Substitutions in an antibody Fv against a Desulfatibacillum DUF4911 protein

A phenylalanine on one of the target's helices was the most distinctive residue of this site, with side chains from both chains of the starting antibody gathered around its ring. The target was a DUF4911 domain-containing protein from Desulfatibacillum, possibly just one domain of it, and the binder was an Fv. Every structure and outcome here came from a model's prediction, and none from an experiment.

Target sequence: MECNLHKYRVDPREIHFIRFIMEACDHVAVVSTIDVKSGLISLSVPPDREEEAEEIMNSLGRSMFLDKLEDREQTP

Starting Fv: VH: EVQLQQSGPELVKPGASVKISCKASGYTSTSYFTNWVKQSHGKSLEWIGNIFPELGFSSYNQKFKGKATLTVDKSSTTAYMELRSLTSEDSAVYYCTRLESPHMALFYWGQGTTLTVSS VL: DIVMTQSHKFMSTSVGDRVSITCKASQDVSDYFAWYQQKPGQSPKLLIYSASTRQTGVPDRFTGSGSGTDFTFTISSVQAEDLAVYYCQQLEELPFTFGGGTKLEIK

The two are predicted to dock like this:
Amino acid sequence: MECNLHKYRVDPREIHFIRFIMEACDHVAVVSTIDVKSGLISLSVPPDREEEAEEIMNSLGRSMFLDKLEDREQTP
Amino acid sequence: EVQLQQSGPELVKPGASVKISCKASGYTSTSYFTNWVKQSHGKSLEWIGNIFPELGFSSYNQKFKGKATLTVDKSSTTAYMELRSLTSEDSAVYYCTRLESPHMALFYWGQGTTLTVSS
Amino acid sequence: DIVMTQSHKFMSTSVGDRVSITCKASQDVSDYFAWYQQKPGQSPKLLIYSASTRQTGVPDRFTGSGSGTDFTFTISSVQAEDLAVYYCQQLEELPFTFGGGTKLEIK
């Protein structure tokens, strides 16, 4: 229920692939697109899935542009 | 230029299990999923499920949960699909195929593995 | 599940003709949509991805158009080697689903 939000800037072409991966990896995160043109997205991650979500994003970052944005606190 | 080579045809009896392999060759620098597709004679294509080889996560079409199990051997670049409790309805051609970022499509296809379940 | 409907199971045409195959999605799939060709005895082959982008090596007589729920695949001048079954597929959400296929027969 209570999820943490993590913002990223990504290649806009990768947004749906990232969404697909989170679904295909047991719905580890819900991806929301904040701005499609600039590639700004947020991941809503349950607290007990944070390590898994980070592993996935790190794995993706080896093959695509991913930039985690630091000004994120959990937004109610 | 990824190439997918599947194991050969299988003739099996009802109730048995079979494990189909899909070995990838060629290099890619992109993230990918290995997908599996069933094609029964005279019927359309059915997506069975996929697996993320880097981390081993898999997802399944609900229709195939309990029937199919997807695994990978990362060291050999080989994906596997096990089909259990076989019946004549499982007789089909099975394809492994690859979805690669950033585009949502099945870009590379194996040659297919024909499974015949016969008493 | 998103149902993909190809309304024509068979289409008959002649070399040189223009032919169009349609596919409808039961809900909006944006452009997460592909067309495949399967010739007799062969594996499916990707022709069009992202609704309208030709895969490398696909002749320019093959085009795709549409977005959302209504998609069209067109061969501008049919060749004898285009005898195949053509499948549409949505990749918006799991499970990925295919249309029933349209068999193109060449006179």
């Amino acid at each position: 229920m209570e999820c943490n939000l993590h913002k990223y800037r990504v290649d806009p072409r990768e947004i749906h692939f990232i969404r697909f991966i989170m679904e295909a990896c047991d719905h580890v995160a819900v991806v929301s697109t904040i701005d499609v043109k600039s590639g700004l997205i947020s991941l809503s991650v349950p607290p007990d899935r944070e390590e898994e979500a980070e592993e996935i994003m790190n794995s993706l970052g080896r093959s695509m542009f991913l930039d985690k944005l630091e000004d994120r606190e959990q937004t109610p | 230029e990824v190439q997918l080579q599947q194991s050969g045809p299988e003739l099996v009896k009802p109730g048995a299990s079979v494990k189909i392999s899909c070995k990838a060759s060629g290099y890619t620098s992109t993230s990918y999923f290995t997908n599996w597709v069933k094609q029964s004679h005279g019927k359309s294509l059915e997506w069975i499920g996929n697996i993320f080889p880097e981390l081993g996560f898999s997802s399944y079409n609900q229709k195939f949960k309990g029937k199919a199990t997807l695994t990978v051997d990362k060291s050999s670049t080989t994906a596997y699909m096990e089909l259990r409790s076989l019946t004549s309805e499982d007789s089909a051609v099975y394809y492994c195929t690859r979805l690669e970022s950033p585009h949502m499509a099945l870009f590379y296809w194996g040659q297919g593995t024909t499974l015949t379940v016969s008493s | 599940d998103i149902v993909m409907t190809q309304s024509h199971k068979f289409m008959s045409t002649s070399v040189g003709d223009r032919v169009s195959i349609t596919c409808k999605a039961s809900q909006d799939v944006s452009d997460y949509f592909a067309w495949y060709q399967q010739k007799p005895g062969q594996s499916p082959k990707l022709l069009i991805y992202s609704a309208s982008t030709r895969q490398t090596g696909v002749p320019d007589r093959f085009t795709g158009s549409g977005s959302g729920t209504d998609f069209t695949f067109t061969i501008s001048s049919v060749q004898a080697e285009d005898l195949a079954v053509y499948y549409c597929q949505q990749l918006e959400e799991l499970p990925f689903t295919f249309g029933g296929g349209t068999k193109l027969e060449i006179k």

Numbering runs sequentially along each chain and follows no antibody scheme. That phenylalanine was target F20, which formed a hydrophobic patch with F17, I21 and A24. Target R13, E14 and H16 lay toward one end of the patch, and I56, S59 and S63 on a second helix alongside. Each variant was built on the best design so far, the incumbent, and compared with it.

Binding-wise, the variant with heavy-chain L55F+S101R and light-chain L94F was predicted to be improved. In CDR-H3, S101 had only rested against target F17. The long arginine kept that contact, formed a salt bridge with target E14, reached M64 and hydrogen-bonded to S63. In CDR-H2, F55 lay against target I56 and S59, where leucine had met E55 and I56. Light-chain F94 kept target F20 but let go of E23 and A24. The arginine looked the likeliest contributor, though nothing isolated it. All three substitutions were carried forward.

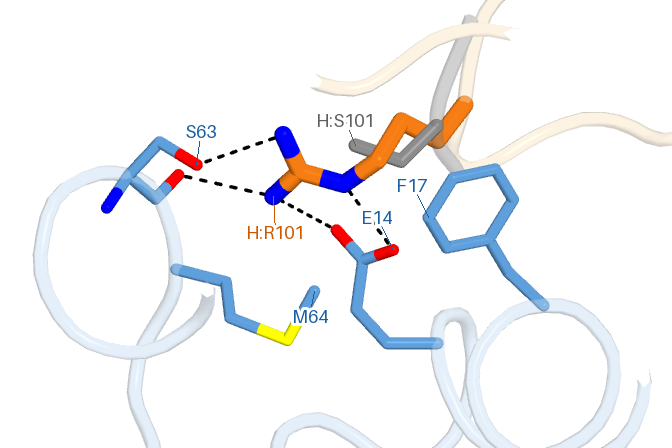
Heavy-chain S101R with target E14, F17, S63 and M64, showing the old side chain in gray, the new one in orange and the target's residues in blue. Here and below, any dashes link polar atoms that lie close in one sampled model; the text goes by what most predictions agree on, which may be fewer bonds.

With heavy-chain P102Y introduced, the predicted affinity fell. The CDR-H3 proline had touched target R13, and tyrosine added contact and a hydrogen bond with E14. Elsewhere, heavy-chain S31 lost its hydrogen bond to target S63, and heavy-chain L99 came off target F17. In this background, those losses may have outweighed the local gain. The incumbent stayed.

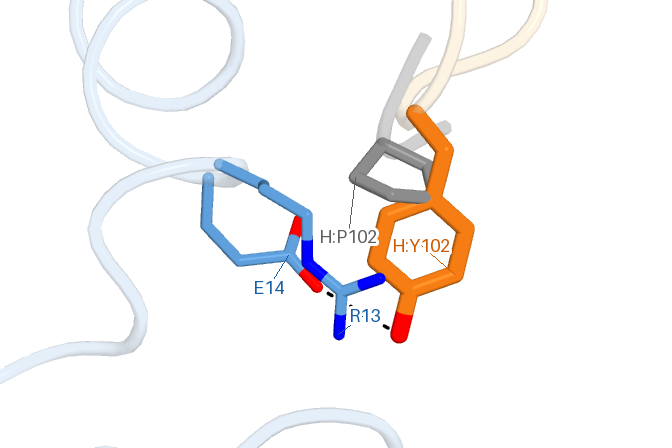
Heavy-chain P102Y with target R13 and E14.

Upon heavy-chain E54N+F55R+L99I, the modelled complex formed less readily. E54 had offered a hydrogen bond to target S59 and a salt bridge to R62, whereas the shorter, neutral asparagine only grazed S59. R55 paired with target E55 but gave up the ring's contacts with I56 and S59, and I99 lost hold of target F17. One new ion pair apparently could not repay all this, and the variant was dropped.

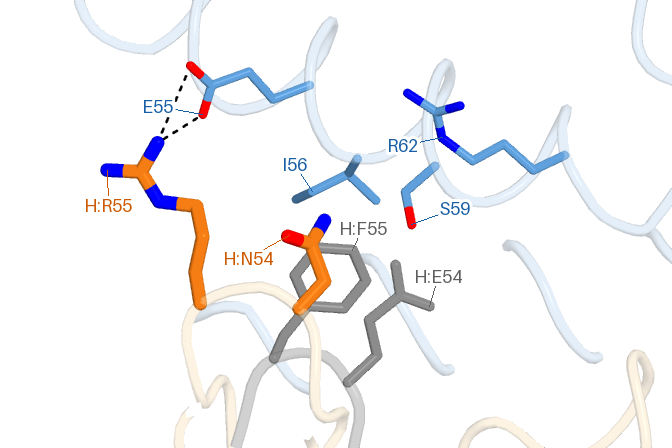
Heavy-chain F55R and E54N with target E55, I56, S59 and R62.

On the matter of light-chain S52T, predicted binding was essentially unaffected. Neither serine nor threonine at this CDR-L2 position kept up any contact with the target, so an extra methyl group had little to act on. Serine was retained.

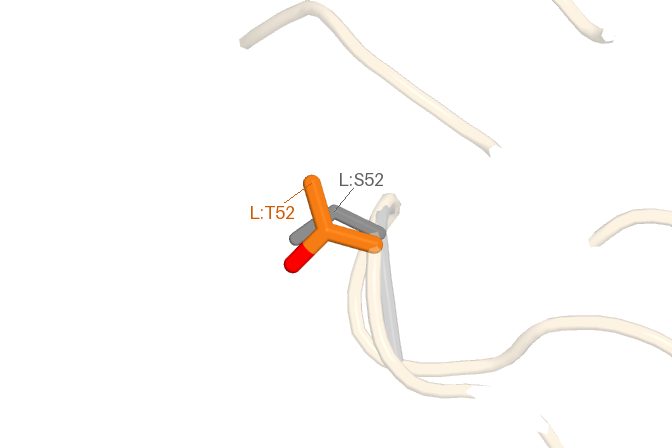
Light-chain S52T, with no target residue near enough to be drawn.

In this binder, heavy-chain F33Y sharply reduced predicted binding. F33, in CDR-H1, had sat against target F17, F20 and I21, and tyrosine held only F17. The Fv shifted on the target, and heavy-chain S31, F57 and R101 also lost contacts. A hydroxyl is costly to bury among nonpolar side chains, which probably made it a poor fit here. The incumbent kept its phenylalanine.

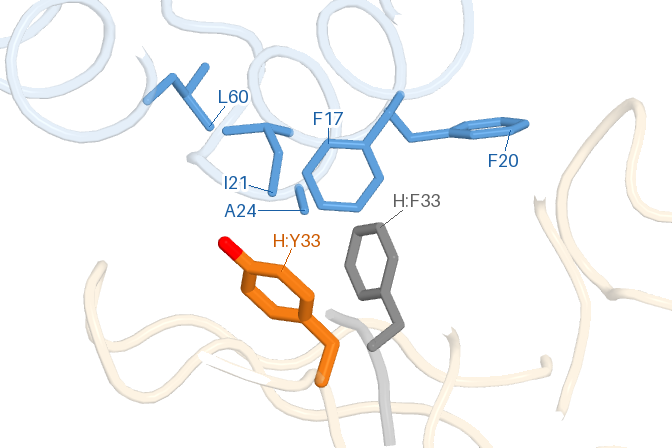
Heavy-chain F33Y with target F17, F20, I21, A24 and L60.

Heavy-chain S31N+E54Y with light-chain L91I was expected to come out behind the incumbent. N31 preserved the hydrogen bond to target S63 and added contact with F17, and light-chain I91 kept the backbone hydrogen bond to target H16. Y54 leaned on target S59, but without the glutamate's hydrogen bond or its salt bridge to R62, and heavy-chain R101 no longer nestled against target S63. Losing the acid was a plausible cause, though it was never tested alone. None of these was kept.

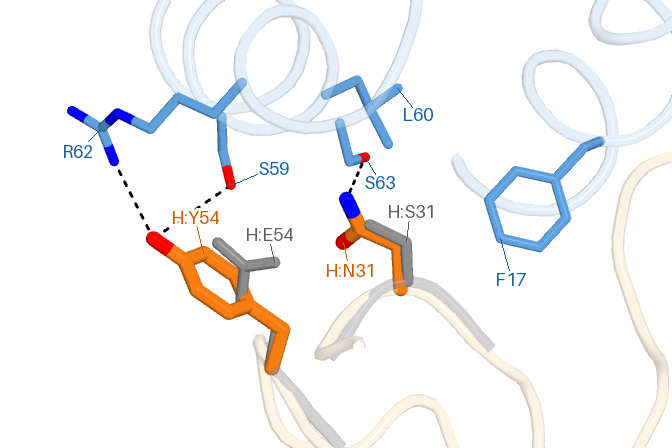
Heavy-chain S31N and E54Y with target F17, S59, L60, R62 and S63.

The light-chain E92Q variant was about unchanged in its computed binding. This CDR-L3 glutamate had made backbone hydrogen bonds to target H16 and R19, plus a salt bridge with R19. Glutamine kept only the bond to H16. The link to R19 thus seemed to be worth little, as is common for ion pairs exposed to water. The incumbent stood.

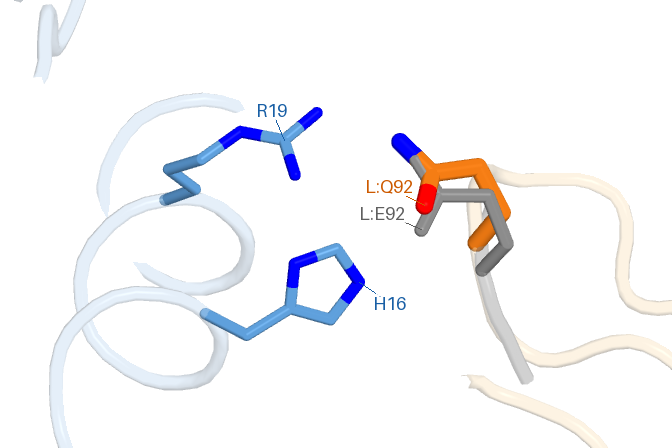
Light-chain E92Q with target H16 and R19.

With heavy-chain Y32M+F57E and light-chain Y32N introduced, the computed affinity dropped. Heavy-chain M32 lost the tyrosine's faint touch on target F17. E57 stayed by target A24 and C25 but no longer reached I56, and it put a charge beside a largely nonpolar surface. Light-chain N32 replaced ring contact with target H16 by a hydrogen bond, while light-chain L91 and E92 lost their backbone bonds to that histidine. Either region could have been responsible, and the set was discarded.

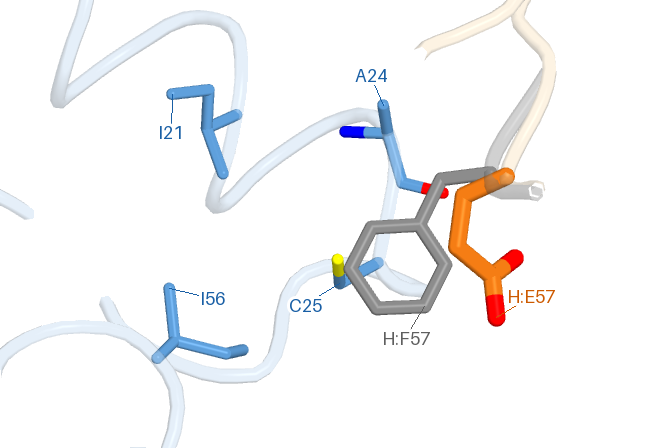
Heavy-chain F57E with target I21, A24, C25 and I56.

Upon heavy-chain Y32W+F33Y+H103Y, the complex was predicted to form less readily. W32 made no lasting contact, and Y103 only brushed target R13, as histidine had. Y33 again kept target F17 while losing F20 and I21. Heavy-chain F52 and F55 picked up nonpolar contacts, yet the variant was not adopted. Given its earlier showing alone, F33Y was the main suspect.

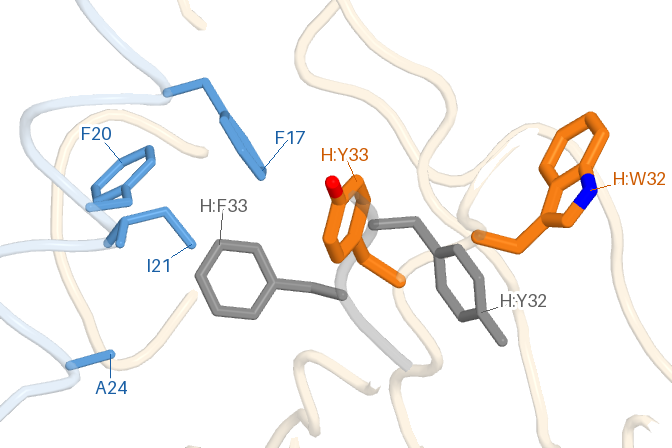
Heavy-chain F33Y and Y32W with target F17, F20, I21 and A24.

As for heavy-chain S29F+S31L+P102Y, modelled binding improved. Position 29 stayed clear of the target before and after. L31 rested against target S63 in place of the serine's hydrogen bond, and Y102 covered target R13 and E14, where proline had met only R13. Heavy-chain L99 moved from target F17 to F20, and light-chain E92 gained a hydrogen bond to target H16, while heavy-chain E54 and R101 lost bonds to the second helix. Since P102Y alone had been unfavorable, the gain presumably came from the CDR-H1 substitutions or from the combination; the contacts did not settle which. This became the incumbent.

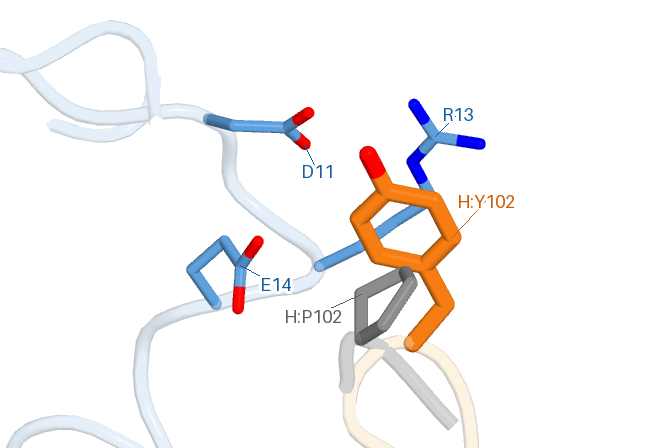
Heavy-chain P102Y with target D11, R13 and E14.

Heavy-chain M104P boosted predicted binding. Methionine had touched target H16 and F20, and proline touched only H16. The backbone of heavy-chain R101 gained a hydrogen bond to that histidine, while light-chain E92 lost its recently acquired one. Proline restricts the backbone, so it may have held CDR-H3 in a shape suited to the site. It was carried forward.

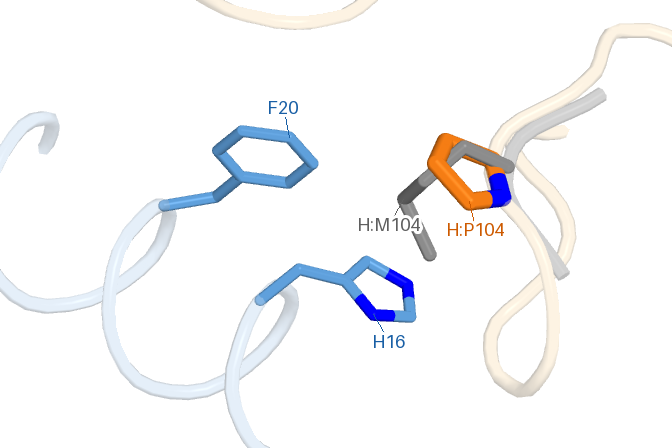
Heavy-chain M104P with target H16 and F20.

Heavy-chain L31F+E100D+P104V was predicted to trail the incumbent. F31 met target S63 just as leucine had, and the shorter D100 lost a marginal contact with target H16. V104 touched target F20 instead of H16. A hydrogen bond gained between heavy-chain R101 and target S63 did not rescue the variant. The result fitted a role for proline's rigidity without isolating it, and the incumbent remained.

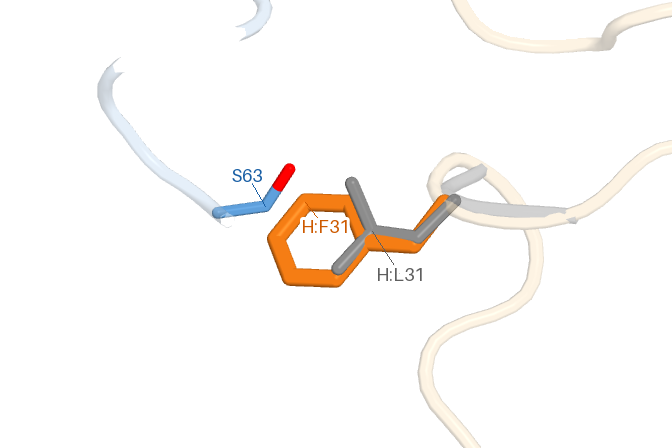
Heavy-chain L31F with target S63.

Binding-wise, heavy-chain F33Y on this newer incumbent was predicted to be impaired. Tyrosine now kept target F17, F20 and I21 and even hydrogen-bonded to the backbone of F20, but it lost A24, and light-chain F94 lost target E23. The penalty was milder than when it was first tried alone. Even with a partner, the hydroxyl seemed not to earn its place, and F33 stayed.

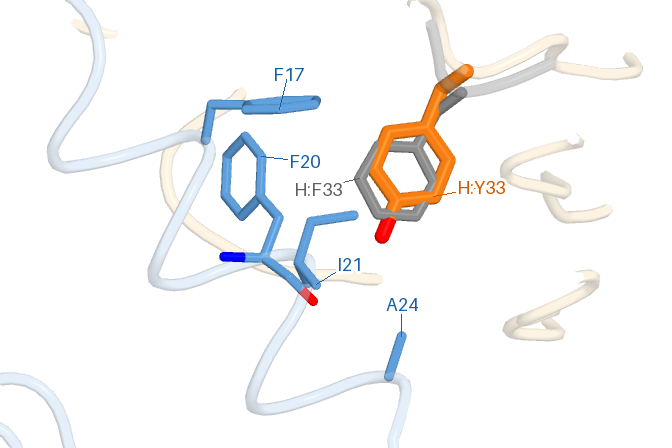
Heavy-chain F33Y with target F17, F20, I21 and A24.

With heavy-chain F57G introduced, the predicted affinity rose. The ring had contacted target I21, A24, C25 and I56, whereas glycine merely skimmed A24 and C25. However, heavy-chain F55 now reached target C25, and heavy-chain S58 formed a backbone-to-backbone hydrogen bond with target A24. Removing the side chain probably let CDR-H2 settle closer, something the earlier glutamate would not have offered. This variant became the incumbent.

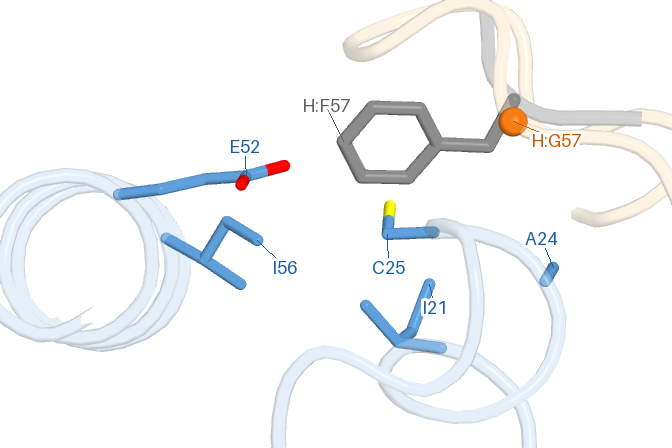
Heavy-chain F57G with target I21, A24, C25, E52 and I56.

Upon heavy-chain F33V+S59P+R101N, the modelled complex formed far less readily. The small V33 held only target F17, giving up F20, I21 and A24. P59 sat more firmly against target A24 than serine had. N101 touched target F17 and made a backbone hydrogen bond to H16, but the salt bridge with E14 was gone. Losing both the central ring and the charge pair likely explained the large drop, and the variant was rejected.

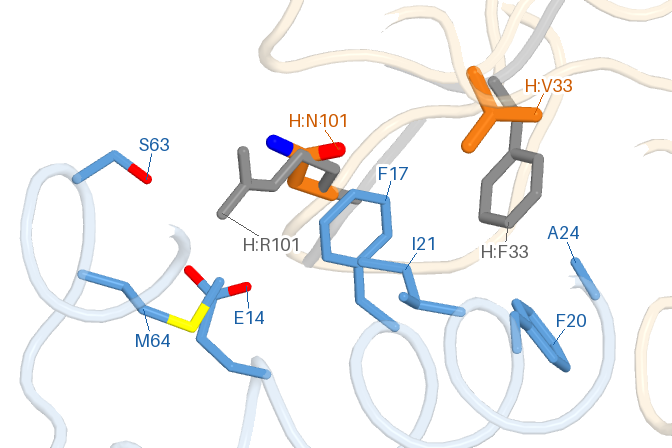
Heavy-chain R101N and F33V with target E14, F17, F20, I21, A24, S63 and M64.

The best design overall therefore carried heavy-chain S29F+S31L+L55F+F57G+S101R+P102Y+M104P and light-chain L94F. It was predicted to bind far better than the starting Fv, with a confidently modelled interface.

Final Fv: VH: EVQLQQSGPELVKPGASVKISCKASGYTFTLYFTNWVKQSHGKSLEWIGNIFPEFGGSSYNQKFKGKATLTVDKSSTTAYMELRSLTSEDSAVYYCTRLERYHPALFYWGQGTTLTVSS VL: DIVMTQSHKFMSTSVGDRVSITCKASQDVSDYFAWYQQKPGQSPKLLIYSASTRQTGVPDRFTGSGSGTDFTFTISSVQAEDLAVYYCQQLEEFPFTFGGGTKLEIK

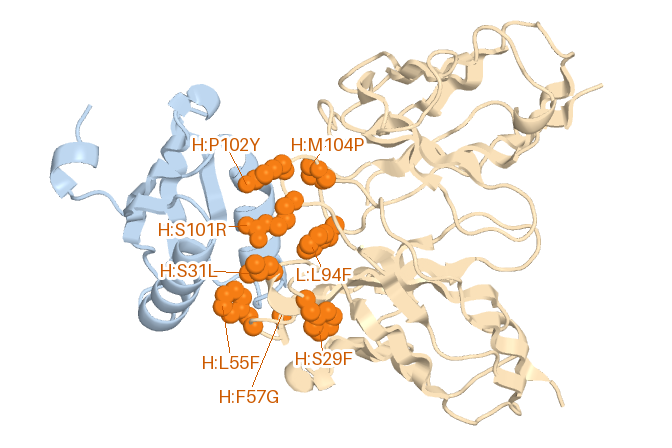
The whole final complex, with the target in pale blue, the binder in pale orange and the side chains that differ from the start as orange spheres.

Overall, the predictions favored nonpolar cover for target F17, F20, I21 and A24, above all from a phenylalanine at heavy-chain 33. Heavy-chain F52 and L99 and light-chain F94 and F96 completed that cover, and heavy-chain F55 extended it to target I56 and L60. At the polar end, the favored design set heavy-chain R101 against target E14 and light-chain Y32 against target H16, while the charge opposite target R19 appeared optional. Loop shape seemed to matter as well, since proline at heavy-chain 104 and glycine at 57 each helped despite touching less of the target. The clearest thing to avoid was tyrosine at heavy-chain 33. On the weaker evidence of combined substitutions, the predictions also argued against shrinking that residue, putting charges at heavy-chain 55 or 57, and giving up heavy-chain E54 or R101.